# Editing a nanobody against a nuclear transport factor 2 family protein

The target was a nuclear transport factor 2 family protein from Chitinophagaceae, possibly a single domain of it. The site combined several strands, one face of a helix and neighbouring loops. All structures and outcomes here are model predictions, plausible but not verified by experiment.

Target sequence: MKERAAIVQYYIEGYNEMNLEKMTAYMDPSIEFKNVSNGVVDMQLEGLAAFAEQAEQAMKLFASRKQEIIATRHVDGAVEVDINYHAVLAADLPDGLKKGQELSLDGTSIFTFDKHNKIRSITDIS

Starting nanobody: QVQLQESGGGLVQPGGSLRLSCAASGSDLSFFVMGWYRQAPGKQREPVAISSADGSTNYAEPVKGRFTISRDNAQNKVYLQMNSLKPEDTAVYYCWLKLPYFNIESWGQGTQVTVSS

In silico complex, binder last:
């Protein structure tokens, strides 16, 4: 319970530092990642290699990024966190988005674990 | 201003093929989810084919095995190869991009595909 919440905190610290090693330190090699936005799955990755590759691409998109944990819940061994997300773009993007523009959202991340306390899946919902 | 431009639509006979192309100016699209939606007369816009940044793909059931989505990140293009076309594929096809997490979407103007004798 506390151990799993500490693992989630460590992952989020790695995320904010753009540190792939910290993000993946406690991941099961067959980790599943899913992002759900407005009820639609818009990203789904299977395995540590796929996760790491996508994470590296995402790091290039932002000059800075930060997830801030607002609440933590323990549900049947899973850890759910409510987060505020803020980021600054590193480059111009479609739809008139500009380098240096700030983006923010509120969301929930759900972490499940294997029996060895490795992260088995992450589902980001916003 | 970054814009999406579709091309490759037209009139084709049943059993024929078309290749749709969508170009985006000015941006590295490697992180984006890219895809094609379609809208037939009197119906809601529906997803057809979606390509995640990691190269994985998802297809609507009616087009599986007939349509292939591909992307060329170096040219900022996404393609839809449509084979074995049927009259029910007649629709306006829209290029679509989405930045994951931020619910930021961009749509092309659409290109008409008509499958008819």
């Amino acid at each position: 319970m506390k151990e799993r919440a500490a693992i989630v905190q460590y992952y989020i610290e790695g995320y904010n530092e753009m540190n792939l090693e910290k993000m993946t330190a406690y991941m099961d090699p067959s980790i599943e990642f899913k992002n759900v936005s407005n009820g639609v799955v818009d990203m789904q990755l299977e395995g540590l290699a796929a996760f790491a590759e996508q994470a590296e691409q995402a790091m290039k998109l932002f000059a800075s990024r930060k997830q801030e944990i607002i609440a933590t819940r323990h549900v049947d061994g899973a850890v759910e966190v409510d987060i505020n997300y803020h980021a600054v773009l590193a480059a111009d993007l479609p739809d008139g988005l500009k380098k240096g523009q700030e983006l923010s959202l509120d969301g929930t991340s759900i972490f499940t674990f294997d029996k060895h306390n490795k992260i088995r899946s992450i589902t980001d919902i916003s | 201003q970054v814009q999406l431009q579709e091309s490759g639509g037209g009139l084709v006979q049943p059993g024929g093929s078309l290749r749709l192309s969508c170009a985006a100016s000015g941006s590295d699209l490697s992180f984006f989810v890219m895809g094609w939606y379609r809208q037939a007369p009197g119906k809601q816009r529906e997803p057809v084919a979606i390509s995640s940044a990691d190269g994985s793909t998802n297809y609507a059931e009616p087009v599986k095995g007939r349509f292939t989505i591909s992307r060329d990140n170096a040219q900022n293009k996404v393609y839809l190869q449509m084979n074995s076309l049927k009259p029910e594929d007649t629709a306006v096809y829209y290029c679509w991009l989405k930045l994951p997490y931020f619910n930021i979407e961009s749509w092309g103007q659409g290109t008409q595909v008509t499958v008819s004798s």

Residues are numbered sequentially along each chain, not by an antibody scheme. Every edit was to the binder, and each variant was built from and compared with the incumbent, the best design so far. Edits came in pairs, so their separate effects remained uncertain.

## 1. F32→Y/E105→L

F32 in CDR1 rested on target loop residues L93 and P94, and E105 in CDR3 grazed target D95. F32→Y/E105→L was expected to weaken binding, and the starting design remained the incumbent. No reliable pose emerged, so contacts could not explain the loss.

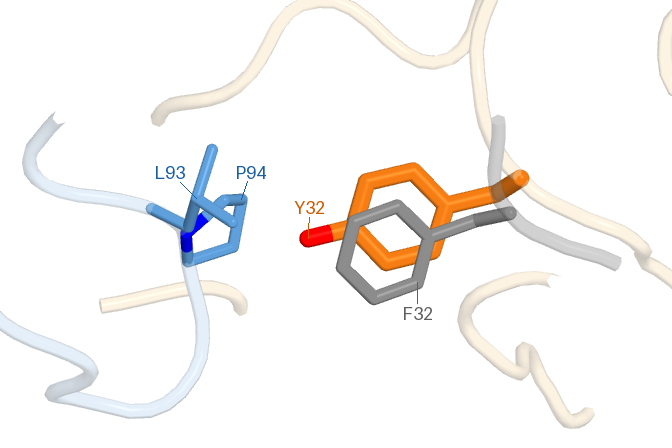
F32→Y near target L93 and P94, with the old side chain gray, the new one orange and target residues blue. Dashes in these pictures mark polar contacts in a single prediction; some don't hold up in repeat predictions, and the text doesn't count them.

## 2. A53→V/P100→Y

A53 in CDR2 brushed target Q54, and P100 in CDR3 lay against target M43. In the model, A53→V/P100→Y appeared to improve binding greatly, and the variant became the incumbent.

Both new side chains contacted target M43, and Y100 also met target D42. V53 formed a backbone-to-backbone hydrogen bond with target D42, while binder S52 and D54 bonded to the backbones of target V41 and Q44. CDR1 lost hydrogen bonds from S27 and S30. Anchoring CDR2 along the target strand probably outweighed that loss. Valine suits extended backbones, and replacing proline frees a backbone NH, so either edit could have helped.

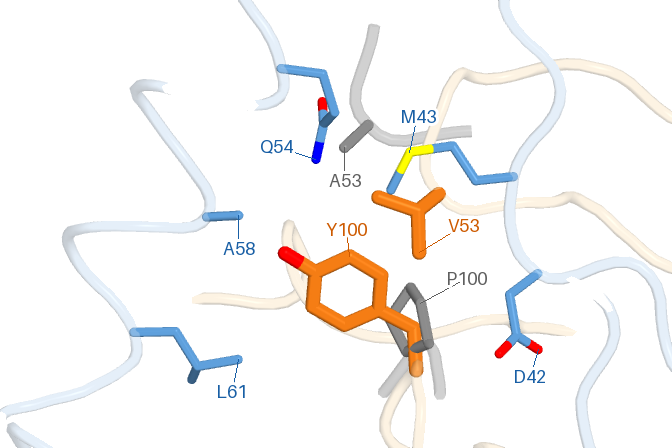
P100→Y and A53→V with target D42, M43, Q54, A58 and L61.

## 3. V53→A/Y101→W

V53 held target D42 and M43. Y101 in CDR3 contacted target N35, Y85 and L105 and made a backbone hydrogen bond to D42. Predicted consequence of V53→A/Y101→W: weakened binding, leaving the incumbent in place.

A53 scarcely reached the strand, and binder D54 lost its bond to target Q44. W101 kept the backbone bond but packed only against target N35. Both loops probably fitted more loosely.

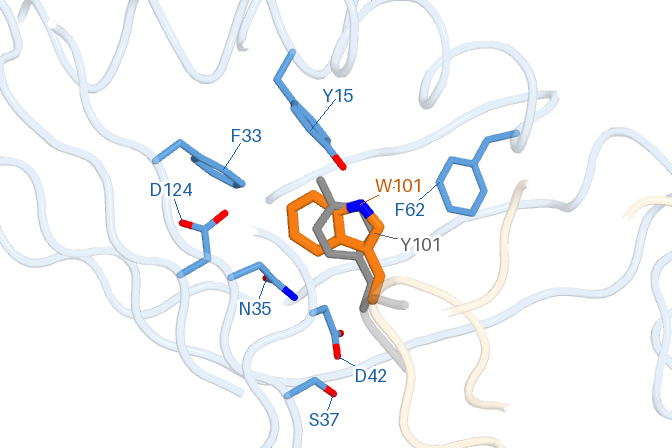
Y101→W among target Y15, F33, N35, S37, D42 and F62.

## 4. V53→F/N103→S

V53 was bonded to target D42, and N103 in CDR3 leaned on target N38. V53→F/N103→S was expected to weaken binding and was dropped.

F53 contacted target M43 and Q54, but all three CDR2 bonds to the strand backbone disappeared, suggesting that the ring pushed the loop away. The shorter S103 only skimmed target S37 and N38.

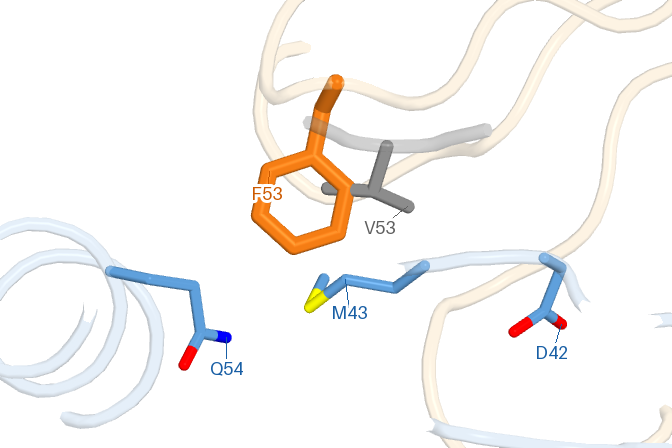
V53→F beside target D42, M43 and Q54.

## 5. Y101→D/N103→K

Y101 lay against target N35, Y85 and L105, and N103 against target N38. Y101→D/N103→K appeared to impair modelled binding severely and was discarded.

The pose shifted. D101 formed a hydrogen bond with target Y15 and a salt bridge with R65, and K103 met target L105 and S126. Binder S52 and V53 lost their strand bonds. The new polar contacts apparently could not replace aromatic packing and strand pairing.

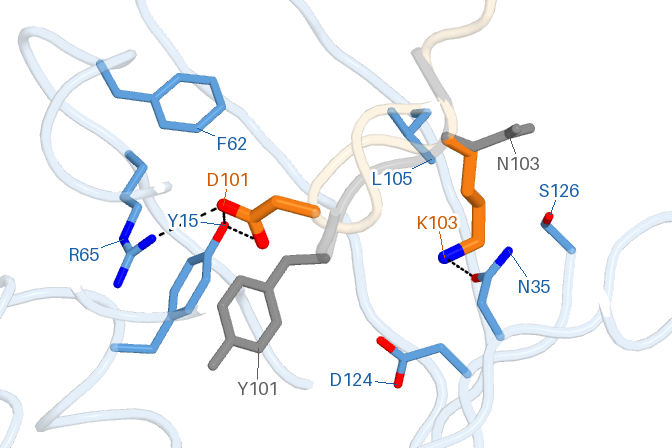
Y101→D and N103→K with target Y15, R65, L105 and S126, the old binder laid onto the new pose.

## 6. I50→V/F102→W

I50 in CDR2 contacted target V40, and F102 in CDR3 sat among target F62, L103, S104 and L105. Predicted consequence of I50→V/F102→W: weakened binding, so neither edit was kept.

V50 still met target V40, and W102 additionally reached target Y85 and A87. The contacts did not explain the decline, though the larger ring may have fitted awkwardly.

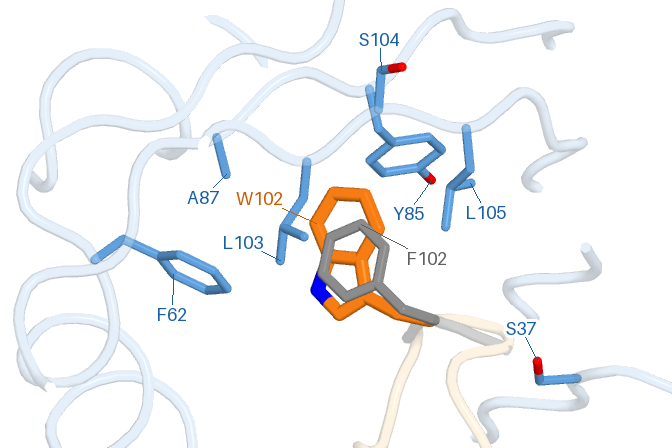
F102→W among target F62, Y85, A87, L103, S104 and L105.

## 7. D28→T/I50→V

D28 in CDR1 grazed target P94, and I50 rested on target V40. D28→T/I50→V was expected to weaken binding, and the incumbent stood.

T28 remained peripheral, while V50 now hardly reached target V40. Both variants carrying I50→V fell behind, suggesting that isoleucine's extra carbon was useful.

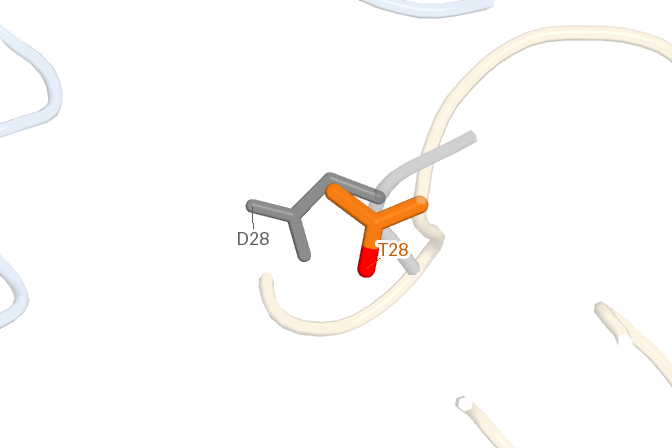
D28→T, with no target residue close enough to be drawn.

## 8. I50→L/K98→S

I50 contacted target V40. K98 in CDR3 made a hydrogen bond with target S37 and a salt bridge with D42. In the model, I50→L/K98→S appeared to impair binding severely and was rejected.

The binder could not be placed reliably. Serine lacks lysine's reach and charge, making loss of the salt bridge a plausible cause, although leucine's different branching may have contributed.

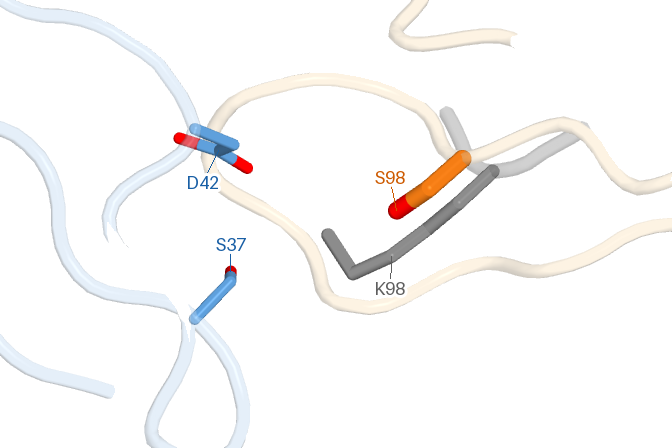
K98→S near target S37 and D42.

## 9. Y100→D/S106→H

Y100 covered target D42 and M43, and S106 in CDR3 brushed target D95. Predicted consequence of Y100→D/S106→H: greatly weakened binding, with the incumbent retained.

No dependable pose was obtained. An aspartate at binder position 100 would probably repel target D42 and offer little nonpolar surface to M43.

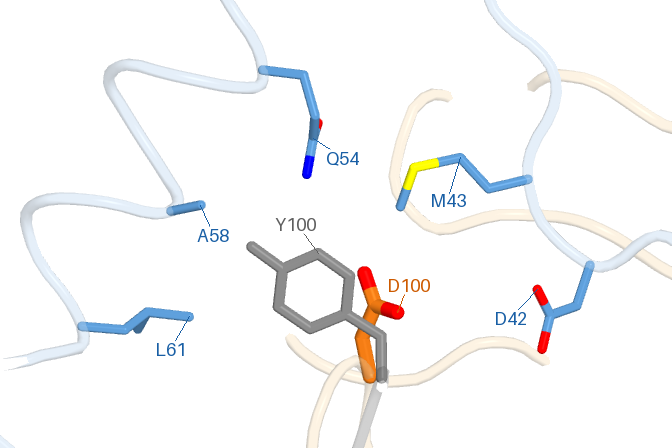
Y100→D near target D42, M43, Q54, A58 and L61.

## 10. D28→W/V53→H

D28 lay at the fringe of target P94, while V53 engaged target D42 and M43. D28→W/V53→H was expected to weaken binding sharply and was set aside.

The complex had no well-defined pose. Like phenylalanine, histidine may have been too bulky beside the strand, but the tryptophan could also have interfered.

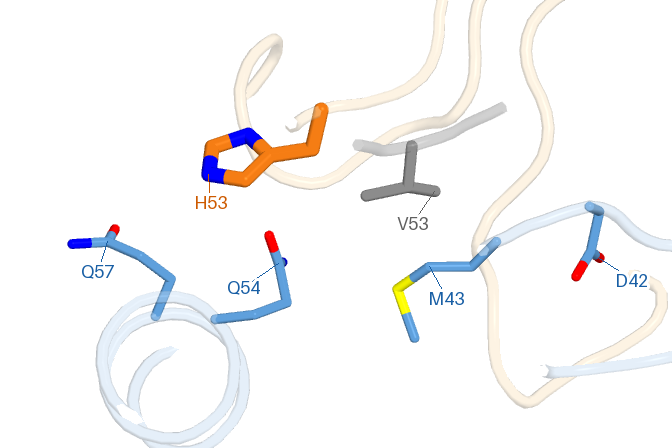
V53→H near target D42, M43, Q54 and Q57.

## 11. F31→V/Y100→M

F31 in CDR1 contacted target helix residues Q57 and L61, and Y100 contacted target D42 and M43. F31→V/Y100→M appeared to have little effect on modelled binding, so the incumbent stayed.

M100 kept both contacts and extended to target A58 and L61. V31 retained target L61 but exchanged Q57 for L93. Gains from the flexible methionine may have offset the loss of the CDR1 ring.

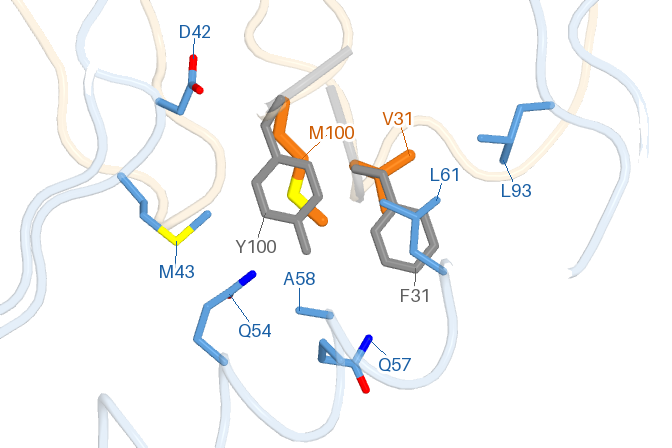
Y100→M and F31→V with target D42, M43, Q57, A58, L61 and L93.

## 12. S52→N/Y101→F

S52 in CDR2 was hydrogen-bonded to the backbone of target V41, and Y101 contacted target N35, Y85 and L105. Predicted consequence of S52→N/Y101→F: greatly weakened binding, and neither edit went forward.

N52 lost the bond, as did binder V53 with target D42 and binder K98 with target S37. F101 kept its backbone bond but packed only against target Y85. The longer asparagine may have disrupted strand pairing, though the missing tyrosine hydroxyl could also have mattered.

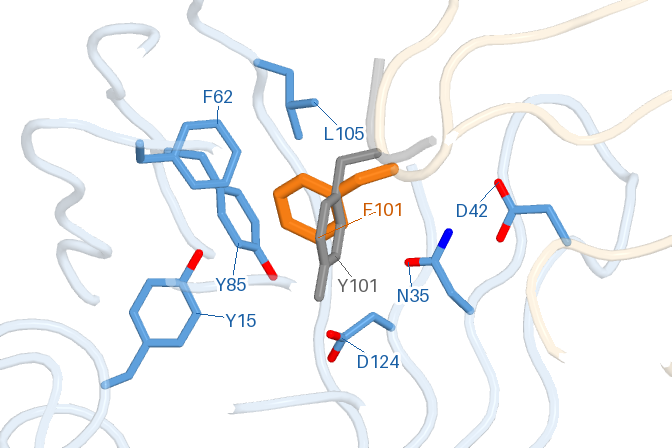
Y101→F among target Y15, N35, D42, F62, Y85 and L105.

## 13. S56→T/Y100→M

S56 in CDR2 grazed target Q44, and Y100 lay on target D42 and M43. S56→T/Y100→M was expected to improve binding, and the variant became the incumbent.

T56 remained marginal. M100 spanned target D42, A58 and L61, while binder Y101 traded target Y85 for M43 and F62, and binder K98 gained target V40. Methionine's reach to the helix, this time with F31 intact, offered a likely explanation, although a contribution from T56 was not excluded.

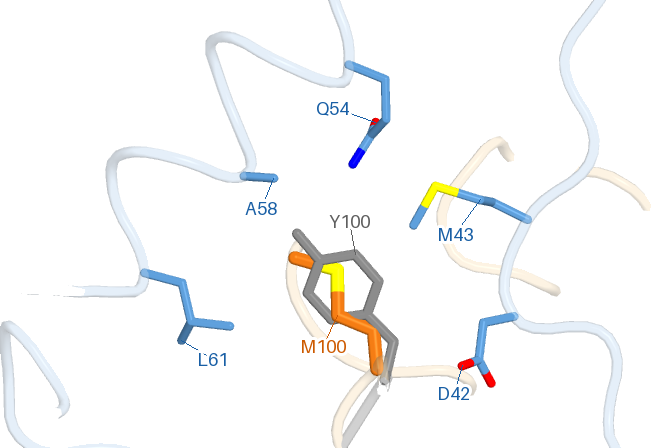
Y100→M with target D42, M43, Q54, A58 and L61.

## 14. V53→L/S106→Y

In the new incumbent, V53 was bonded to the backbone of target D42, and S106 to target D95. V53→L/S106→Y appeared to impair modelled binding and was not adopted.

L53 preserved its bond. Y106 lay against target P94 and D95, bonding to the P94 backbone instead. The contacts gave no clear reason for the decline.

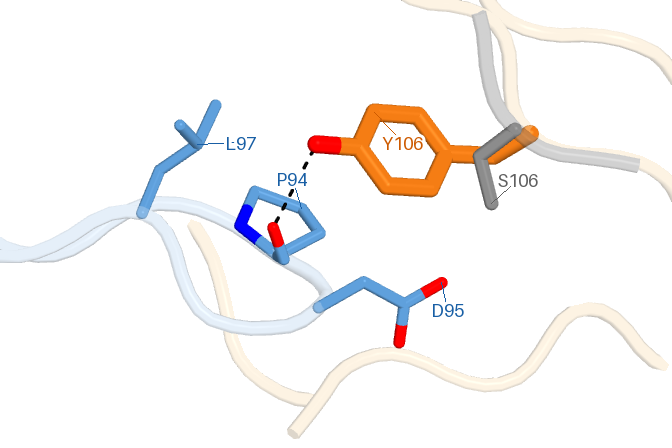
S106→Y beside target P94, D95 and L97.

## 15. S27→Q/F102→Y

S27 in CDR1 skimmed target P94, and F102 sat among target F62, Y85, L103, S104 and L105. Predicted consequence of S27→Q/F102→Y: weakened binding, leaving the incumbent unchanged.

Q27 stayed peripheral, while Y102 lost target Y85 and S104. The added hydroxyl probably suited this largely hydrophobic pocket poorly.

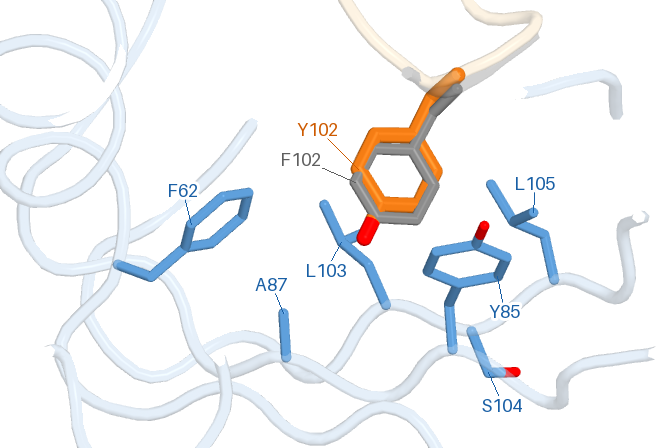
F102→Y among target F62, Y85, A87, L103, S104 and L105.

## 16. F102→D/E105→S

F102 occupied the same pocket, and E105 brushed target D95. F102→D/E105→S was expected to weaken binding drastically and was discarded.

No trustworthy pose resulted. Placing a carboxylate among nonpolar side chains was the likelier cause, although the other variant lacking E105 had also lost its pose.

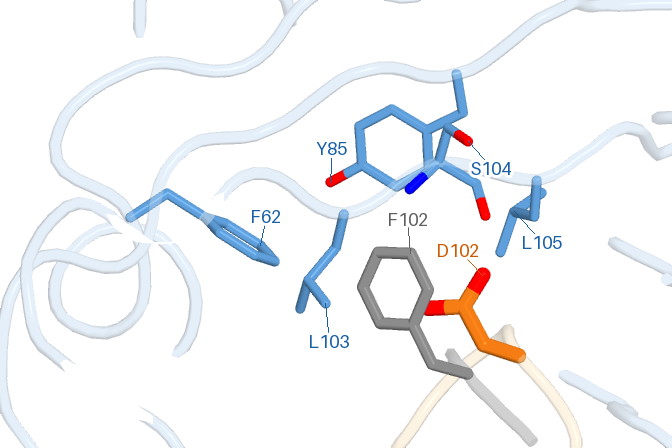
F102→D near target F62, Y85, L103, S104 and L105, the variant laid onto the earlier design's pose.

## 17. D54→S/T56→I

D54 in CDR2 contacted target M43 and L45 and bonded to the backbone of Q44, which binder T56 grazed. D54→S/T56→I appeared to leave modelled binding essentially unchanged, and the incumbent was kept.

S54 lost target L45 but preserved the hydrogen bond, and I56 remained marginal. The bond probably mattered more than the negative charge.

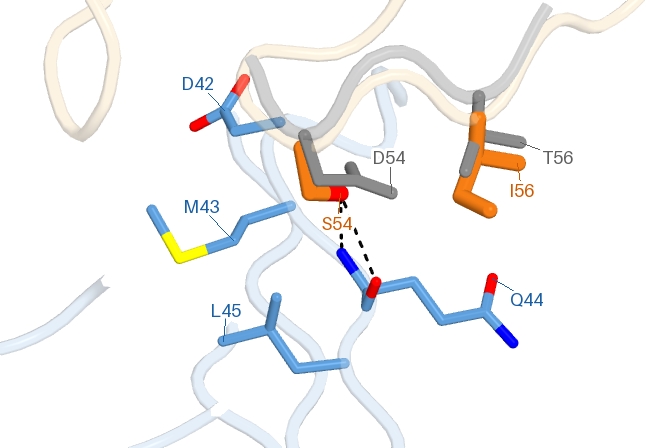
D54→S and T56→I beside target D42, M43, Q44 and L45.

## Final design

The best design was variant 13, carrying A53→V/S56→T/P100→M relative to the start. It was predicted to bind far better than the starting nanobody, with moderate confidence in the modelled interface.

Final sequence: QVQLQESGGGLVQPGGSLRLSCAASGSDLSFFVMGWYRQAPGKQREPVAISSVDGTTNYAEPVKGRFTISRDNAQNKVYLQMNSLKPEDTAVYYCWLKLMYFNIESWGQGTQVTVSS

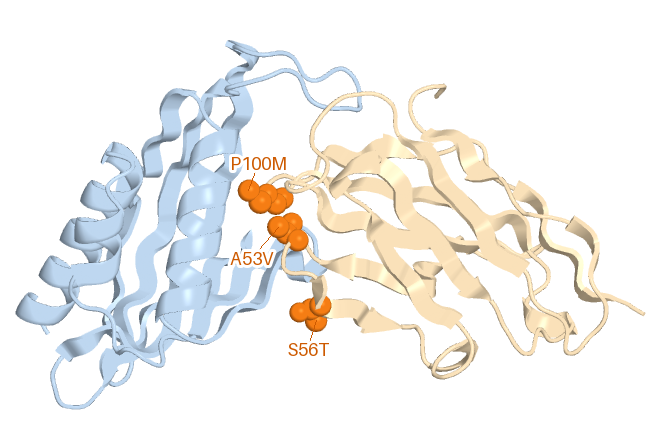
The final complex, with the target pale blue, the binder pale orange and side chains that differ from the start as orange spheres.

## What the target favored

The predictions favored a CDR2 hydrogen-bonded along target strand V41–Q44, with a small serine at binder position 52, a compact valine at 53 and a hydrogen-bonding side chain at 54. Isoleucine was preferred at 50, while 56 seemed permissive.

In CDR3, they favored a long, positive K98 reaching target S37 and D42, and a flexible, nonpolar M100 bridging D42 and the helix. Binder Y101 supplied aromatic packing and another backbone bond to target D42, and F102 filled the pocket around target F62, Y85, L103 and L105. Binder N103 and S106 added hydrogen bonds to target N38 and D95, while CDR1 phenylalanines F31 and F32 covered target L61, L93 and P94.

With the caveat that no edit was tested alone, the predictions argued against acidic residues at binder positions 100–102, rings at 53, a larger or more polar ring at 102, and removal of the charge at 98. Extra contacts were no guarantee of better predicted binding, particularly when they came at the expense of the strand hydrogen bonds.